Designing a minibinder for a Paraburkholderia regulator

Arginine, with its long chain and positively charged tip, is the signature residue of this site, recurring along the helices that form it. The target is a helix-turn-helix transcriptional regulator from an unclassified Paraburkholderia, possibly just one domain of it.

Target sequence: MQISLPMRHTAARAICEEKQFEGNSMSIKPKRTTQGPTAALPEPPPPWLDSVLQALEADTTAELSMTDIAVSVNLSKSYFFRIFRRSVGYTPHQWRLRIRIAAAQIDLIELHDGIAQIAQRYGFSDQAHFTRVFRRLVGKTPTSWLANEAPVMTLTT

Starting binder, 65 residues: PPPPPPNPEEDLAVLIEMFGEIAMDILLDVLRTVFKNGKLTREQLRDARDDFIEDFGEMLQEFLN

This is the structural model for those sequences.
Amino acid sequence: MQISLPMRHTAARAICEEKQFEGNSMSIKPKRTTQGPTAALPEPPPPWLDSVLQALEADTTAELSMTDIAVSVNLSKSYFFRIFRRSVGYTPHQWRLRIRIAAAQIDLIELHDGIAQIAQRYGFSDQAHFTRVFRRLVGKTPTSWLANEAPVMTLTT
Amino acid sequence: PPPPPPNPEEDLAVLIEMFGEIAMDILLDVLRTVFKNGKLTREQLRDARDDFIEDFGEMLQEFLN
Repeated sequence: MQISLPMRHTAARAICEEKQFEGNSMSIKPKRTTQGPTAALPEPPPPWLDSVLQALEADTTAELSMTDIAVSVNLSKSYFFRIFRRSVGYTPHQWRLRIRIAAAQIDLIELHDGIAQIAQRYGFSDQAHFTRVFRRLVGKTPTSWLANEAPVMTLTT
Repeated sequence: PPPPPPNPEEDLAVLIEMFGEIAMDILLDVLRTVFKNGKLTREQLRDARDDFIEDFGEMLQEFLN
């Protein structure tokens, strides 16, 4: 079954949040503002945050301009980046990059497309770039990661 | 209250923070490789350089545009 864009967006976010605990587990150095998306902040999250998160998570090819997003919520770029990072724990570009990798993980399991096709689908310059970013964020190359997830992929329906 | 107007000094501070985050993320990956394997190959160094150039370039282009 192929997951539609909204379903991939939701599943990719869940993978991203899970990997955040695994990807840097040896040094969880809590930033003063890294209470996470679920944490109670001393101040409420900005009212625009949810809509911006949804837009970035749907933008799996990284085509949205961060300038246009900041303008759409009536903020300077610097203020937008600062508040976003404080609220989410990543800069907008880092969050979007992580979502792109998480969506690629879902496609690797479900679509059986070549790694080069998936890299291009998510806006990476080439397969080598995709593989390096994937390895850095996930901890394994796409091929090695698929081998370790083989039990999840053994269902033949 | 409305957000402050654009400020070149604040823009620079944000760029420096983002540069540092990208650099640290890549440095930590390199250090994990060294601790796991006991060495770092020339190819792994080249990959780290290419990752930094690509990630920082994308971020910088998005911030400036």

All structures and binding outcomes here come from computer predictions of the complex, not from measurements. Each round mutates the working design, the best binder so far, and is compared with it. The starting binder cannot be placed reliably on the target, so its contacts are unknown.

1. What does p.Asp25Glu, a longer acid in the binder's first helix, do? With no known contacts for Asp25 to give up, the mutation is predicted to be harmless but no help. The binder's placement remains uncertain, and the start stays as the working design.

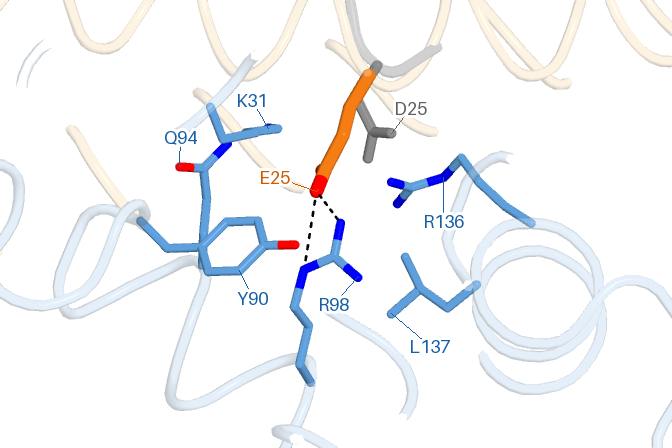
The site of p.Asp25Glu near target Gln94, Arg98 and Arg136, with the old side chain gray, the new one orange and target residues blue. Dashes in these pictures mark polar contacts in a single prediction; the text counts only contacts that most of the models share.

2. How does p.Glu62Gln fare, removing a charge with unknown partners from the second helix? Predicted affinity is about the same. There is still no dependable complex in which to interpret the change, and it is dropped.

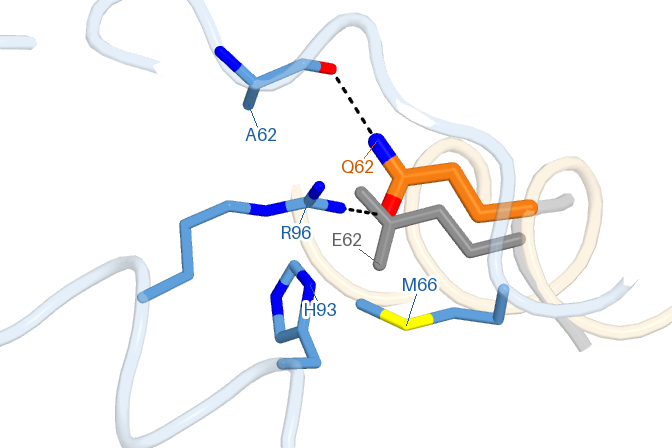
The site of p.Glu62Gln with target Met66, His93 and Arg96.

3. What comes of p.Glu21Asp/p.Ile26Met, at two first-helix positions with no established contacts? Predicted binding hardly moves. Asp21 forms a salt bridge with target Arg85, while Met26 finds no consistent partner. Neither is kept.

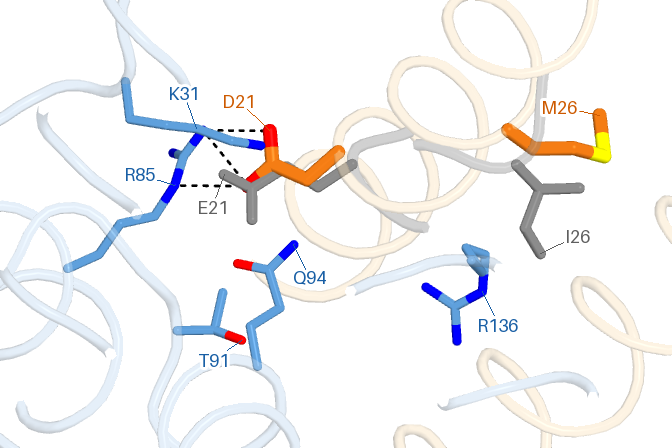
The sites of p.Glu21Asp/p.Ile26Met with target Arg85, Gln94 and Arg136.

4. What about p.Asp50Glu/p.Phe63Val, which lengthens an acid and removes an aromatic ring in the second helix, both of unknown role? The variant is a poorer predicted binder and is discarded. Its placement is uncertain, and neither mutation can be singled out.

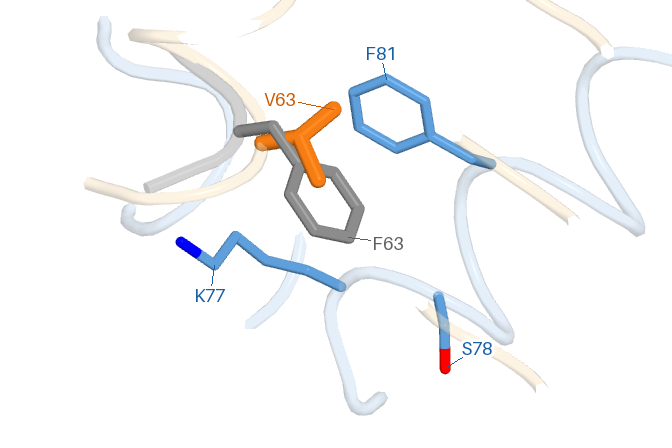
The p.Phe63Val site with target Lys77, Ser78 and Phe81.

5. How does a neutral amide, p.Asp25Gln, compare with the aspartate, whose partners remain unknown? It is predicted to impair binding and is rejected. Since glutamate was tolerated, negative charge may matter here, though no reliable structure supports that inference.

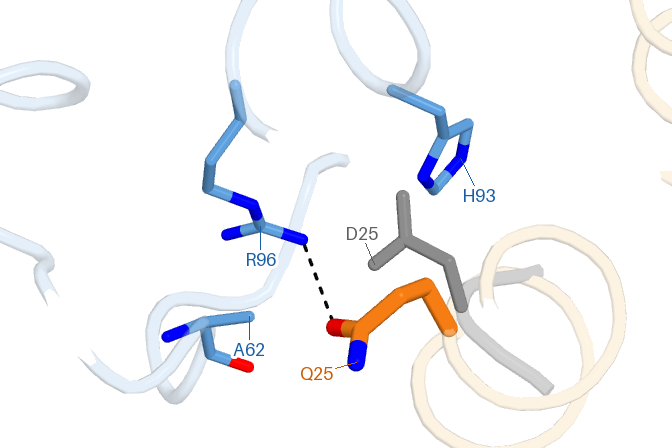
The site of p.Asp25Gln, with the old binder overlaid on the new pose, near target Ala62, His93 and Arg96.

6. What follows from p.Glu10Thr/p.Met59Ser, putting a small hydroxyl side chain in each helix where the old contacts are undefined? Predicted affinity falls, and the pair is set aside. With the complex unresolved, the cause cannot be traced.

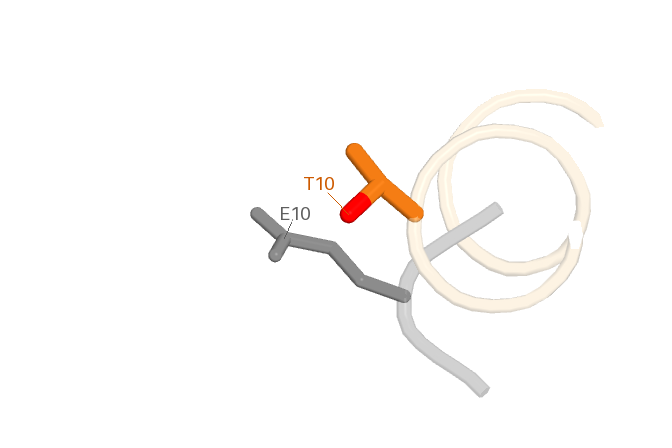
The p.Glu10Thr site, with the old binder overlaid on the new pose and no target residue near enough to draw.

7. Does p.Pro3Met, replacing a proline of unknown contacts in the opening loop, make a difference? The prediction is essentially unchanged, and the binder still has no settled position. The starting sequence remains the working design.

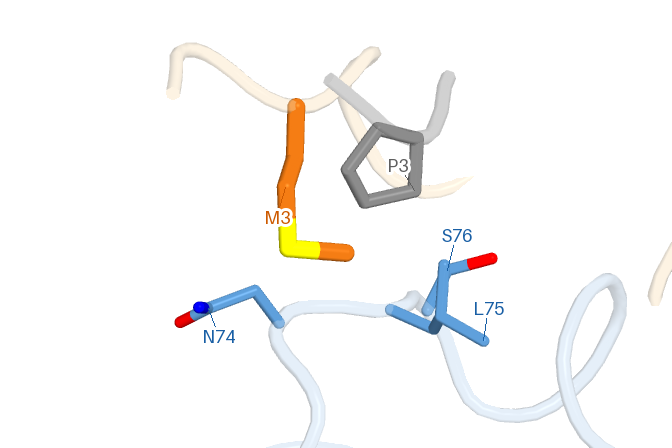
The site of p.Pro3Met, with the old binder overlaid on the new pose, near target Asn74, Leu75 and Ser76.

8. What does p.Glu54Ile do, exchanging a second-helix acid with no assigned partner for a branched hydrocarbon? It is predicted to improve binding. Ile54 rests against target His129 in a complex that can now be interpreted, probably because a nonpolar side chain suits the face of that ring. This becomes the working design.

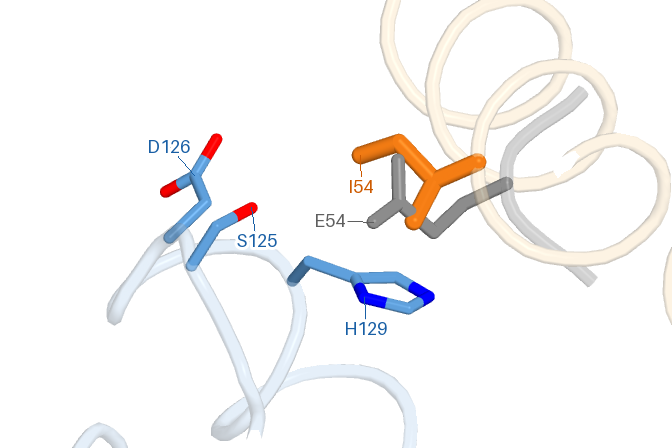
The site of p.Glu54Ile with target Ser125, Asp126 and His129.

9. What is the effect of p.Asp47Asn, given that binder Asp47 lies against target Arg132 and forms a salt bridge with it? The mutation is predicted to be harmless, without benefit. Asn47 keeps the packing but loses the bridge, suggesting that this charge pair contributes little. Asp47 stays.

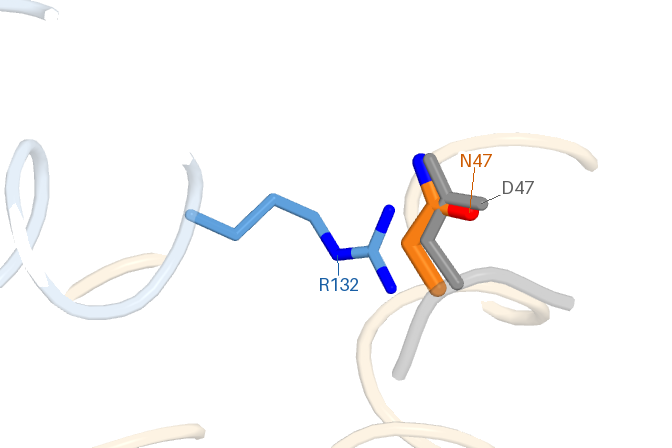
The site of p.Asp47Asn with target Arg132.

10. How does p.Ile54Ser fare, putting a small polar residue where isoleucine meets target His129? Predicted affinity drops. Ser54 only grazes the ring, and binder Asp51 loses its packing there too. Ile54 is retained: having outdone both glutamate and serine, it probably supplies useful nonpolar bulk.

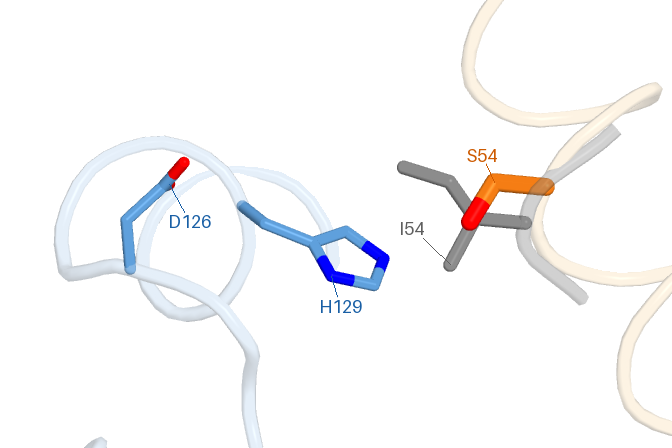
The site of p.Ile54Ser with target Asp126 and His129.

11. What happens with p.Glu21Ala/p.Asp25Glu? Binder Glu21 packs and forms a salt bridge with target Arg85, while Asp25 just brushes target Gln94 and Arg136. The variant is a far better predicted binder and becomes the working design. Ala21 makes a backbone hydrogen bond to Gln94. Glu25 hydrogen-bonds to Gln94, bridges to target Arg98 and Arg136, and packs against the latter. Binder Ile26 now meets Arg136 and binder Glu58 meets target His93, although binder Glu17 loses its bridge to Arg85. A smaller residue may let the helix settle where the longer acid can reach the arginines. Neither mutation can take sole credit, since Glu25 alone was neutral in the starting design and Ala21 is untested alone.

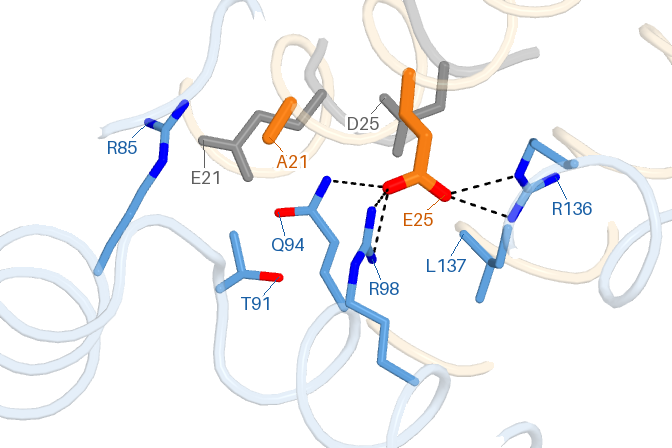
The sites of p.Glu21Ala/p.Asp25Glu with target Arg85, Gln94, Arg98 and Arg136.

12. What does p.Met59Ala do, trimming a side chain that leans on target His93? It is predicted to be helpful and is carried forward. Ala59 still touches His93, binder Glu58 gains a hydrogen bond to that histidine, and binder Glu17 regains its bridge to target Arg85. Binder Val14 loses contact with target Arg82. Less bulk may let the helix sit more snugly. Serine, also small, was part of a poorer predicted binder in round 6, but that variant had a different background and a second mutation.

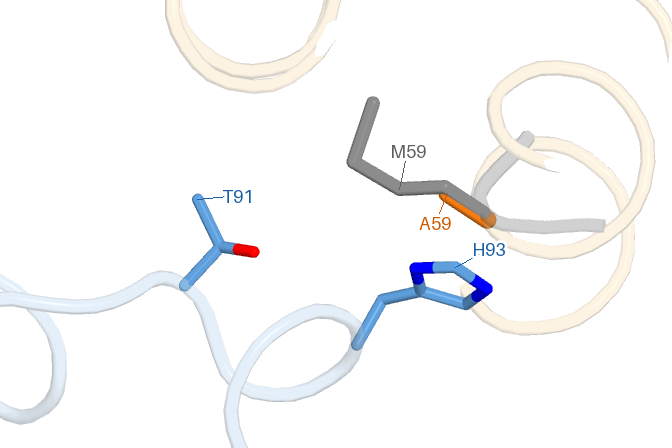
The site of p.Met59Ala with target Thr91 and His93.

13. What comes of the charge reversal p.Lys36Glu, at a first-helix lysine with no lasting target contact? Predicted affinity holds level. Glu36 finds no regular partner either, so the position probably lies outside the interface. Lys36 is left in place.

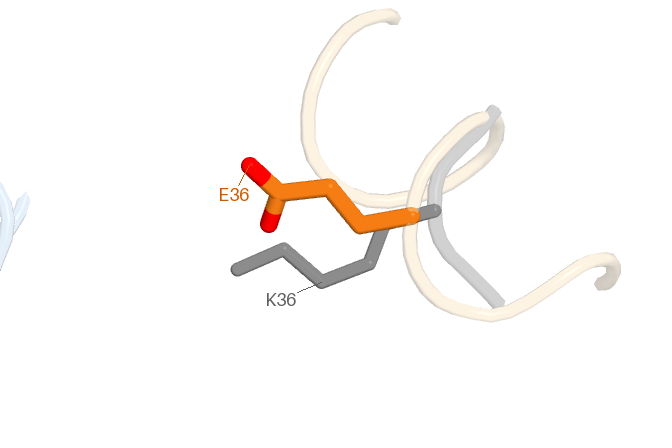
The site of p.Lys36Glu, with no target residue near enough to draw.

14. How does p.Met18Gln/p.Asp47Asn fare? Binder Met18 lies against target Phe81, and Asp47 has its packing and salt bridge with target Arg132. The pair is predicted to be very harmful and is rejected. Gln18 touches Phe81 and target Thr91, while Asn47 keeps only the packing. Binder Asp51 gains a bridge to target Arg136, but other binder contacts go: Glu17 packing on Phe81, Glu25 packing on Arg136, and the Glu58 hydrogen bond to target His93. A polar amide may suit the phenyl ring poorly, though this round cannot separate the mutations.

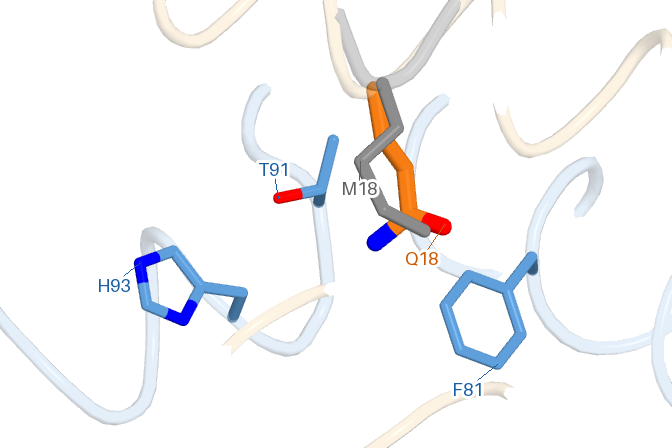
The p.Met18Gln site with target Phe81, Thr91 and His93.

15. What about p.Asp50Leu, at a second-helix acid that scarcely reaches target Arg132? Predicted affinity falls, so Asp50 stays. Leu50 makes equally faint contact, leaving the loss unexplained by the contacts. An acid may simply suit this positively charged neighborhood better than an exposed hydrocarbon.

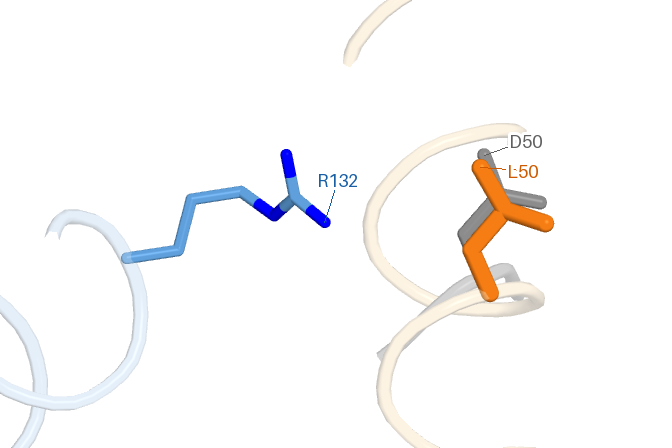
The site of p.Asp50Leu with target Arg132.

16. What does p.Asp47Asn do alone in the current working design, where Asp47 still packs and pairs with target Arg132? It is predicted to be neutral and is not adopted. The packing survives without the bridge, and binder Glu62 gains a backbone-to-backbone hydrogen bond with target Met66. This points to p.Met18Gln as the likely main cause of the large predicted loss in round 14.

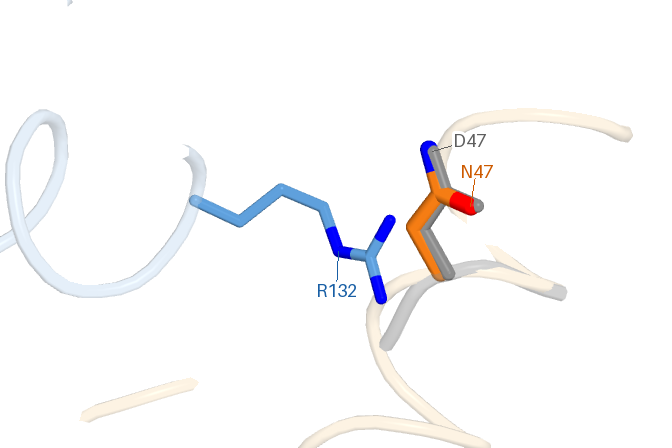
The site of p.Asp47Asn with target Arg132.

17. Does p.Pro1Asn matter, at a terminal proline that lightly touches target Asn74? Predicted binding is much as before. Asn1 has no stable partner and binder Pro4 loses its packing against target Ser76, suggesting that these loop contacts count for little. Pro1 stays.

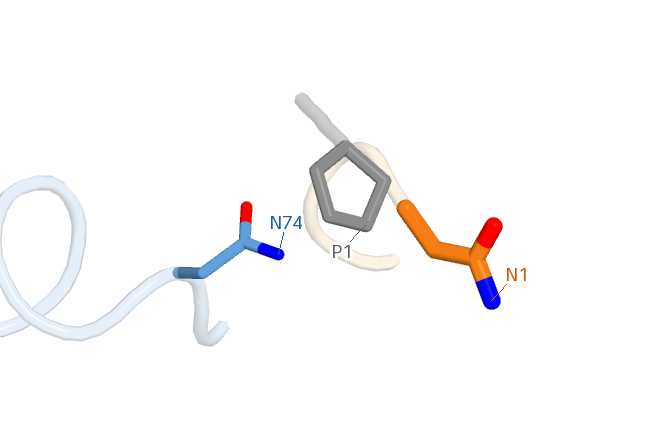
The site of p.Pro1Asn with target Asn74.

The best design is the one from round 12, carrying p.Glu21Ala/p.Asp25Glu/p.Glu54Ile/p.Met59Ala. It is a far better predicted binder than the start, with a confidently modelled interface.

Final sequence: PPPPPPNPEEDLAVLIEMFGAIAMEILLDVLRTVFKNGKLTREQLRDARDDFIIDFGEALQEFLN

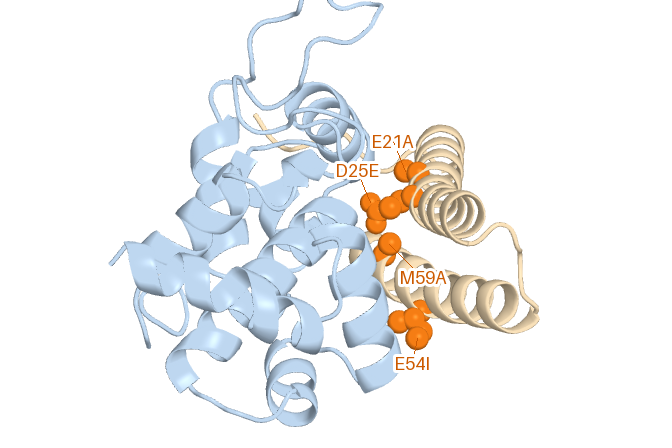
The whole final complex, with the target pale blue, the binder pale orange and side chains that differ from the start as orange spheres.

What does this target want from a binder? The predictions favor acids that reach its arginines, with nonpolar side chains against its rings. On the first helix, that means Glu25 reaching target Gln94, Arg98 and Arg136, together with a small Ala21, and hydrophobic Met18 against target Phe81. On the second, it means bulky Ile54 against target His129 and compact Ala59 against target His93.

Further binder acids complete the modelled interface by pairing with target arginines: Glu17 with Arg85, Asp29 with Arg135, Asp51 with Arg132, Asp55 with Arg136, Glu58 with Arg100 and Glu62 with Arg96. Their individual worth is untested in this complex, and a salt bridge can be dispensable, as at binder position 47. Binder positions 1 and 36 also tolerate the changes tried.

The predictions argue against serine or glutamate at binder position 54, leucine at 50 and probably glutamine at 18. On weaker evidence, they also disfavor removing the charge at 25.